Swapping side chains on a minibinder for a DUF4440 protein

The target is a DUF4440 domain-containing protein from Algoriphagus: MQNFLIVLSFIFLFQSKPPELEYSLLNQVVGENGIKSIRSEFYSPKDKFRTYGEFSLAFERDILDPTKSFNLDSLFTGQQIRAFEQSLQTEKPKKVKPKMIQAQLSKTGYQLSFPLIQEGKNEEIYGLVFENVMSMESGGVILKLYRKEGKKWTLLHQTYVAIS

The starting binder is an 85-residue helical minibinder: SELERKQKEYKKLSKKVSKTDDKRIKRLNKKTKYNLIVAKNDIDWFEANPGNSPRAQQYRFQVEQSYGWADKKMKKIRKLLKALQ

Structure prediction before any mutation:
């Protein structure tokens, strides 16, 4: 009895591939915004957050609207925040997998980052997505924080992190 | 101040932009506005938080970058407006 349950659990772990959570979030972002086309290459935030503490600062103060603030300590321990900061510095997939995304791929236009998926307090699952917005009327990089709620993701906060 | 001078420059240029329907020029004008807003917000932060912390140094750098991006876009807007004449 126990050996069978252990084997089944092990099989489920091997079948749980990392990209599925990331693409579930990406596809929700695409669907919610009515986005039909995204750039075929992921936006890389690596060079944006080189200085210690910039990740927490981005949520603490939106650069366009300084009154928008979100306290990450409500969801994450200090160690978990550091894990996000370290994850921002690691290499990520560069190309969107056409078979996993519910959008057309293009050389230009709206661009998403490869999501950062991490555990917070109380074993909640969170996802971070950067949006490089290339609209006719505005431009910039927006950072979005989602919480996984069942099979869906809930947007908790968004903040501008760059305007060029 | 330098911010006030750039804000005056932007305001004058924006009046010219309002007379055109060119989407590229309008987008550049809006992005220029955002650059100056970011600079203003960072300067307001300095005035409330005097000192030379790493955060203050980062914001000073962001002000200078925002000025550079605004100047570059305003120059491009002037070039494009002249080309429409």
């Amino acid at each position: 009895m126990q050996n069978f349950l252990i084997v089944l659990s092990f099989i489920f772990l091997f079948q749980s591939k990392p990209p599925e959570l990331e693409y579930s979030l990406l596809n929700q972002v695409v669907g919610e915004n009515g986005i039909k086309s995204i750039r075929s290459e992921f936006y890389s935030p690596k060079d944006k957050f080189r200085t210690y503490g910039e990740f927490s600062l981005a949520f603490e103060r939106d650069i366009l609207d300084p009154t928008k603030s979100f306290n990450l300590d409500s969801l994450f321990t200090g160690q978990q925040i550091r894990a996000f900061e370290q994850s921002l510095q690691t290499e990520k997939p560069k190309k969107v997998k056409p078979k996993m995304i519910q959008a057309q791929l293009s050389k230009t236009g709206y661009q998403l980052s490869f999501p950062l998926i991490q555990e917070g307090k109380n074993e909640e699952i969170y996802g971070l997505v950067f949006e490089n917005v290339m609209s006719m009327e505005s431009g910039g990089v927006i950072l979005k924080l989602y919480r996984k709620e069942g099979k869906k993701w809930t947007l908790l906060h968004q903040t501008y992190v760059a305007i060029s | 101040s330098e911010l006030e001078r750039k804000q005056k420059e932007y305001k004058k240029l924006s009046k010219k932009v309002s007379k055109t329907d060119d989407k590229r020029i309008k987008r550049l004008n809006k992005k220029t506005k955002y650059n100056l807003i970011v600079a203003k917000n960072d300067i307001d932060w300095f005035e409330a938080n005097p000192g030379n912390s790493p955060r203050a140094q980062q914001y000073r750098f962001q002000v200078e970058q925002s000025y550079g991006w605004a100047d570059k876009k305003m120059k491009k807007i002037r070039k494009l407006l002249k080309a429409l004449q």

The site on the target takes in helical residues Glu54, Leu57 and Glu60, a loop running through Arg61, Ile63, Leu64 and Pro66, another loop carrying Glu137 and Ser138, and a strand ending in Ile163 and Ser164. The binder faces it with its second and third helices. All structures and binding outcomes here come from computation, not from measurement. Each round makes its swaps in the binder, starting from the best design so far, and is judged against that design.

Round 1. Is the Gln58 to Glu variant predicted to enhance binding to the target?

Result: No, predicted binding is essentially unaltered, and Gln58 stays. On the third helix, Gln58 only grazes the target's Glu54 and Leu57. Glu puts a negative charge near the negative Glu54, while the binder's Tyr59 gains a hydrogen bond to the target's Arg61. The two effects may offset each other.

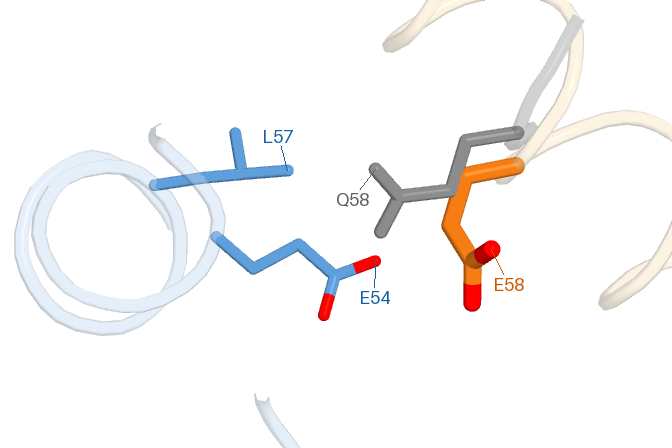
Gln58 to Glu near Glu54 and Leu57, with the old side chain gray, the new one orange and the target's residues blue. Each close-up shows one of several predicted models, with close polar atoms joined by dashes; only those that persist from model to model count as bonds in the text.

Round 2. In which direction does Asn41 to Arg shift predicted affinity?

Result: Downward; affinity likely drops steeply, so Asn41 is kept. From the second helix, Asn41 hydrogen bonds with the target's loop at Arg61 and at the backbone of Ile63 and Leu64, and it rests against Pro66. With Arg, no reliable bound structure emerges. A short amide can both donate and accept hydrogen bonds at close range, and the long, charged Arg probably cannot fit the same space or reproduce that pattern.

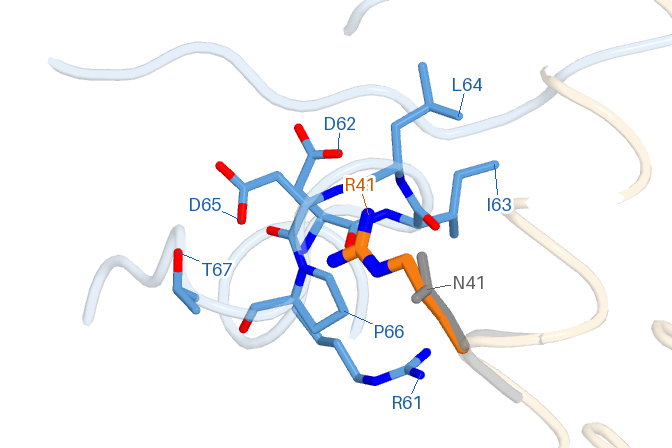
Asn41 to Arg, overlaid on the earlier design's pose, beside the target's loop from Arg61 to Thr67.

Round 3. Does Ile37 to Phe strengthen modelled binding?

Result: No, modelled binding gets much weaker, and the swap is dropped. Ile37, a turn from Asn41, lies against the target's Leu64. The Phe variant cannot be placed on the target with confidence. Both side chains are hydrophobic, so the likely trouble is the size and shape of the rigid ring.

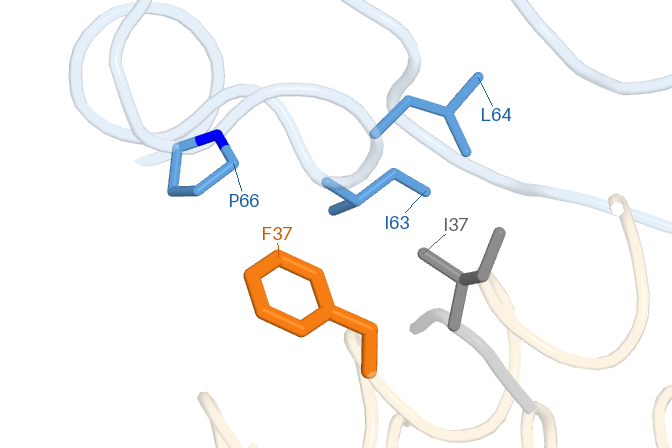
Ile37 to Phe with the target's Ile63, Leu64 and Pro66.

Round 4. Would a variant with Lys31 to Arg and Tyr59 to Trp be a stronger or a weaker predicted binder?

Result: Neither; it seems equivalent, and neither swap is kept. Lys31, on the second helix, leans on the target's Ser138, whereas Arg only brushes Ser138, Gly139 and Ser164. On the third helix, Trp59 retains the tyrosine's contact with the target's Arg61 and also reaches Leu57. Both swaps may be harmless, or a gain at one may hide a loss at the other.

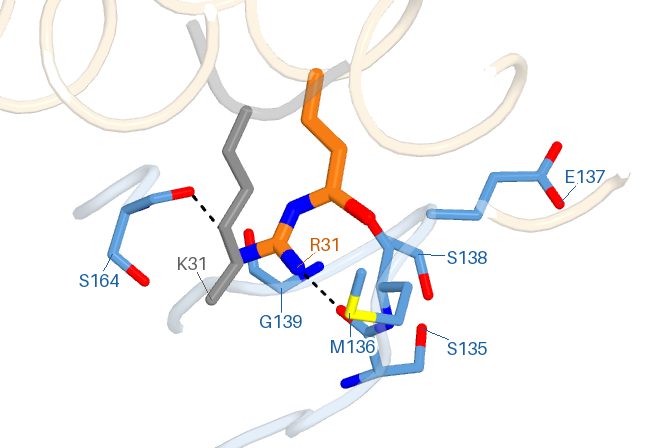
Lys31 to Arg near the target's Ser135 to Gly139 stretch and Ser164.

Round 5. Is binding expected to improve in the Arg27 to Lys variant?

Result: No, expected binding is about unchanged, and Arg27 remains. This second-helix residue has only glancing contact with the target's Ser135 and Glu137. Lys preserves the charge but makes no lasting contact, which suggests there was little here to lose.

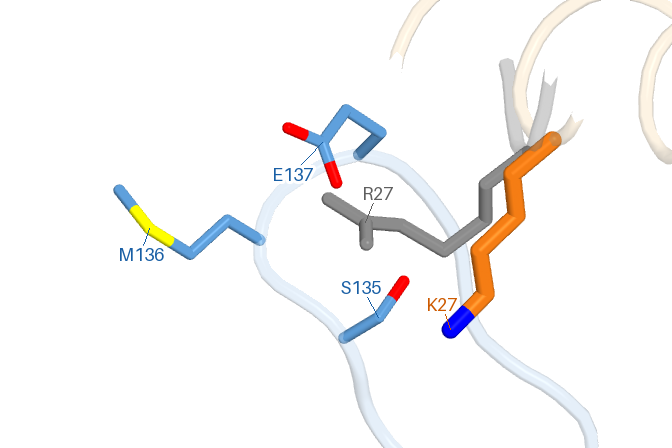
Arg27 to Lys beside the target's Ser135, Met136 and Glu137.

Round 6. Which way do Tyr34 to Lys and Lys73 to Asp together move predicted affinity?

Result: Downward; affinity likely falls a long way, and both swaps are discarded. Tyr34, on the second helix, covers the target's Leu64, and Lys73, on the third, hydrogen bonds to the backbone of Ser164. The variant has no dependable binding pose. Lys34 would bring a charge to a greasy contact, and Asp73 cannot donate Lys's hydrogen bond. Either could be responsible.

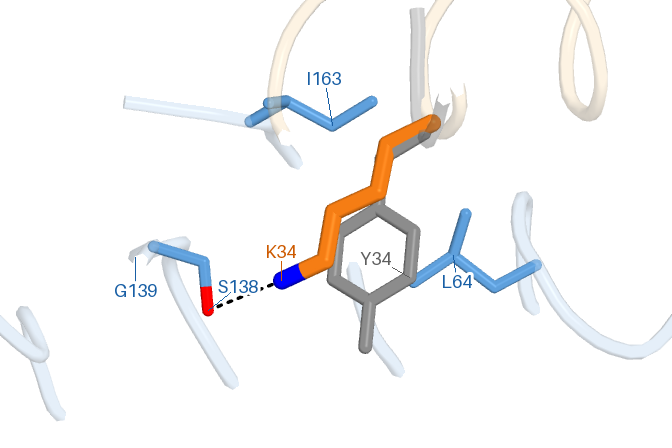
Tyr34 to Lys with the target's Leu64, Ser138, Gly139 and Ile163.

Round 7. Does Lys31 to Ala strengthen computed binding?

Result: Yes, computed binding strengthens, and this becomes the best design so far. Lys31 presses on the target's Ser138, while Ala hardly reaches it, so added contact does not explain the gain. Ala favors a helix, and removing a long, flexible side chain may let the target's loop settle more easily. Arg, also long and charged, brought no gain in its pairing in round 4.

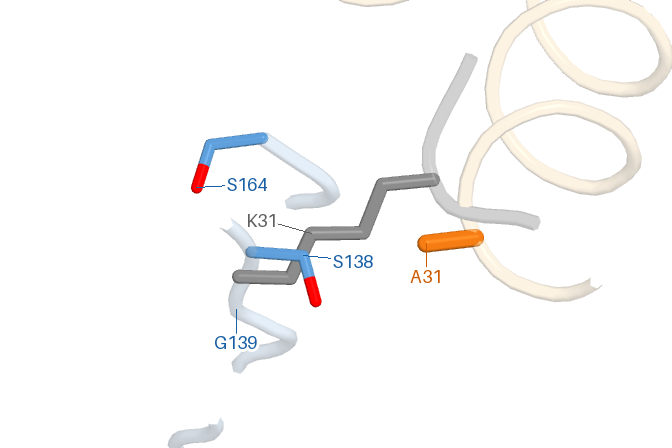
Lys31 to Ala near the target's Ser138, Gly139 and Ser164.

Round 8. Would Trp69 to His with Lys73 to Glu make a stronger or a weaker candidate for binding?

Result: Much weaker, the prediction suggests, so neither swap goes forward. On the third helix, Trp69 lies against the target's Ser164, while Lys73 touches Ser138 and hydrogen bonds to the Ser164 backbone. The variant yields no trustworthy complex. His offers a smaller, more polar ring, and Glu replaces a hydrogen bond donor with a negative charge. As in round 6, an acid at position 73 accompanies a large loss, but it is not tested alone.

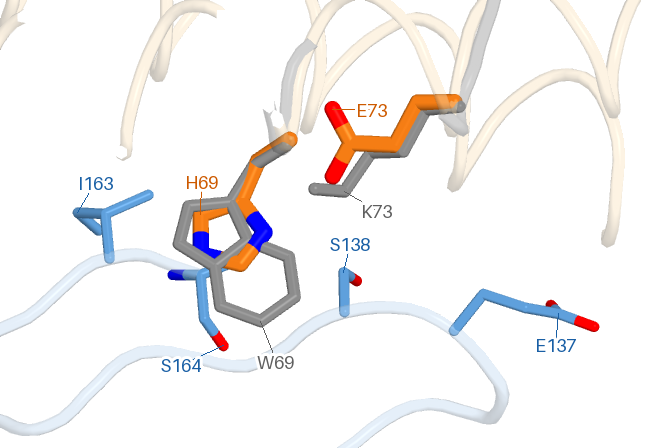
Trp69 to His and Lys73 to Glu, overlaid on the earlier design's pose, with the target's Glu137, Ser138, Ile163 and Ser164.

Round 9. Does the variant with Val38 to Glu and Asp42 to Glu enhance predicted binding?

Result: No, it greatly reduces predicted binding, and both second-helix residues stay as they were. Val38 nestles among the target's Ile63, Leu64 and Ile163, and Asp42 forms a salt bridge with Arg61. No convincing bound arrangement is found after the swaps. Burying a charge at position 38 looks the likelier cause, but the longer acid at 42 could also disturb the salt bridge.

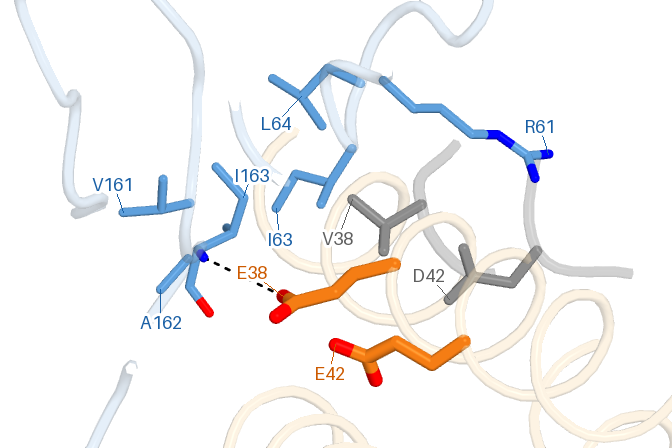
Val38 to Glu and Asp42 to Glu with the target's Arg61, Ile63, Leu64 and Val161 to Ile163.

Round 10. In which direction does Trp69 to Tyr shift expected affinity?

Result: Neither direction; affinity is likely unchanged, and the swap is not adopted. Tyr sits against the target's Ser164 as Trp does, so a smaller aromatic seems sufficient. Nearby, the binder's Lys73 moves its hydrogen bond from the Ser164 backbone to that of Glu137, and its Arg27 comes to rest on Glu137.

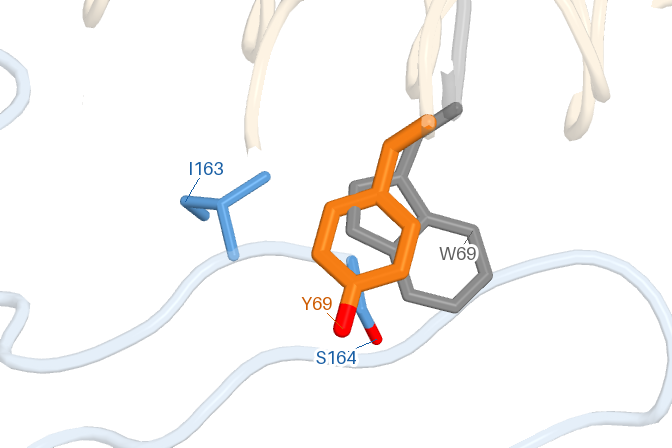
Trp69 to Tyr beside the target's Ile163 and Ser164.

Round 11. With Ala31 in place, does Ile37 to Phe strengthen modelled binding?

Result: No, modelled binding again gets far weaker, and Ile37 stays. Ile still meets the target's Leu64, and Phe again leaves the complex without a credible pose. The repeat supports the idea that this spot has little room for a ring.

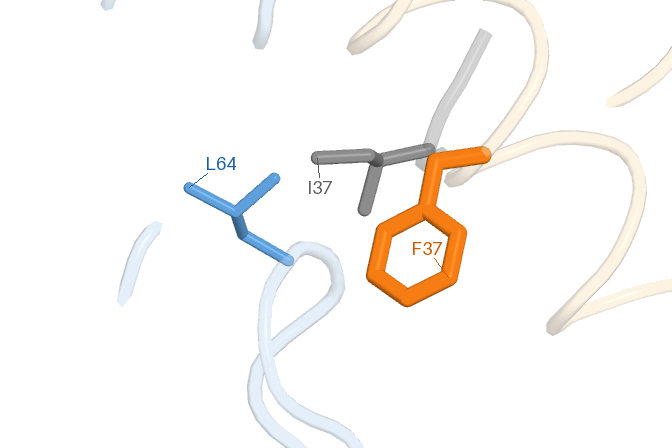
Ile37 to Phe next to the target's Leu64.

Round 12. Would Tyr34 to Leu with Trp69 to Tyr give a stronger or a weaker predicted binder?

Result: Stronger, it seems, and both swaps enter the best design so far. Leu34 takes over the contact with the target's Leu64, and Tyr69 touches Ile163 as well as Ser164. Because Tyr69 alone made no clear difference in round 10, the gain probably comes from Leu34 or from the combination. A compact, nonpolar side chain may fit against Leu64 better than a ring bearing a hydroxyl.

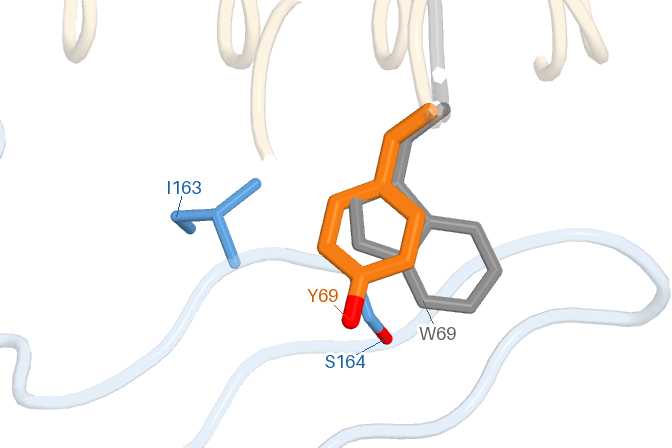
Trp69 to Tyr with the target's Ile163 and Ser164.

Round 13. Is the Gln58 to Lys variant predicted to enhance binding?

Result: Yes, it enhances predicted binding, and Lys58 is carried forward. Gln58 merely skims the target's Leu57, but Lys forms a salt bridge with Glu54. That charge pairing plausibly explains the gain. Glu, in round 1, could not form it and made little difference, so a positive charge seems to be rewarded here more than a negative one is penalized.

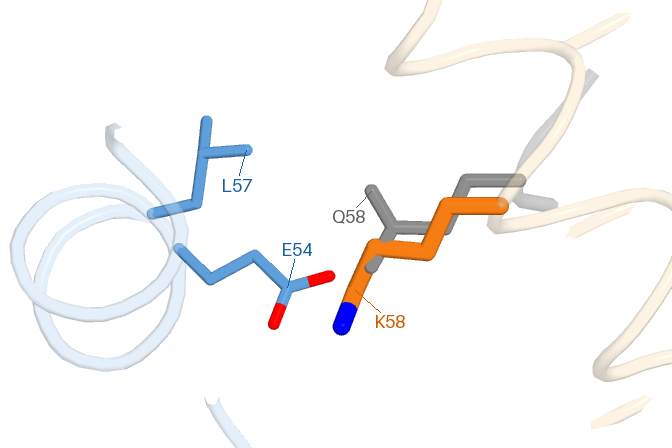
Gln58 to Lys near the target's Glu54 and Leu57.

Round 14. Which way does Glu9 to Gln move computed affinity?

Result: Neither way; affinity likely stays put, and Glu9 is retained. It lies on the first helix, away from the interface, and neither side chain makes a stable contact with the target.

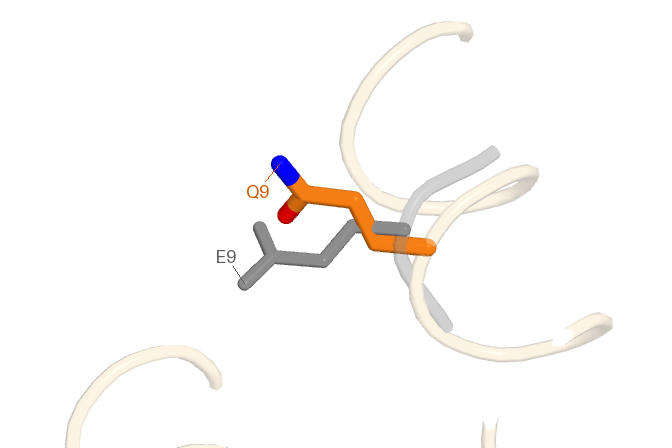
Glu9 to Gln, with no target residue near enough to be drawn.

Round 15. Does Asn35 to Tyr strengthen predicted binding?

Result: No, predicted binding gets much weaker, and Asn35 is kept. On the second helix, Asn35 lightly touches the target's Ile163 and Ser164. Tyr settles on Ile163 and hydrogen bonds to the Ser164 backbone, and the binder's Gln62 gains contact with the target's Ile63. These contacts look favorable and do not explain the loss, though the bulky ring may crowd the interface.

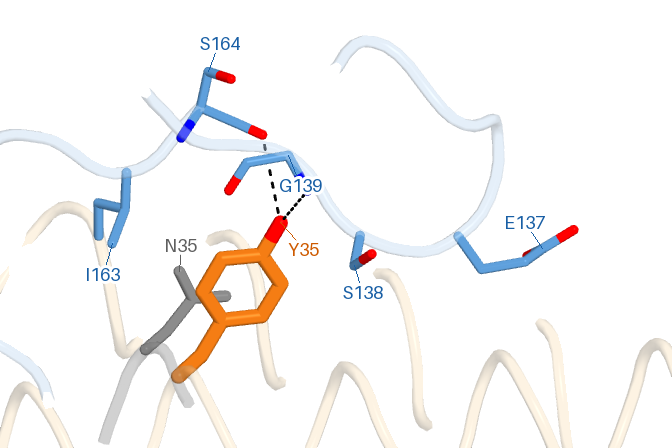
Asn35 to Tyr with the target's Glu137, Ser138, Gly139, Ile163 and Ser164.

The best design overall comes from round 13 and carries Lys31 to Ala, Tyr34 to Leu, Gln58 to Lys and Trp69 to Tyr. It is predicted to bind far better than the start, with a confidently modelled interface. Its sequence is: SELERKQKEYKKLSKKVSKTDDKRIKRLNKATKLNLIVAKNDIDWFEANPGNSPRAQKYRFQVEQSYGYADKKMKKIRKLLKALQ

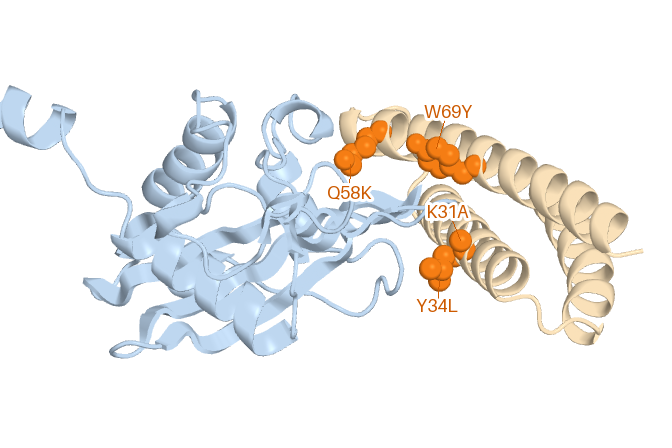
The final complex, with the target pale blue, the binder pale orange and the side chains that differ from the start as orange spheres.

For this target, the predictions favor a second helix that presents compact hydrophobic side chains, Leu34, Ile37 and Val38, to the target's Ile63, Leu64 and Ile163, with Asn41 hydrogen bonding to the loop backbone. In the modelled complex, the binder's Asp42, Trp45 and Tyr59 surround the target's Arg61, while Arg55 and Lys58 pair with the target's Glu60 and Glu54. Of those five binder positions, only 58 is tested alone. Toward the target's Ser138 and Ser164, the predictions favor a small residue at 31 and accept Tyr or Trp at 69, alongside Lys73.

They argue against aromatic bulk at 35 or 37 and against Arg at 41. On the weaker evidence of paired swaps, they also warn against charges at 34 or 38 and acids at 73.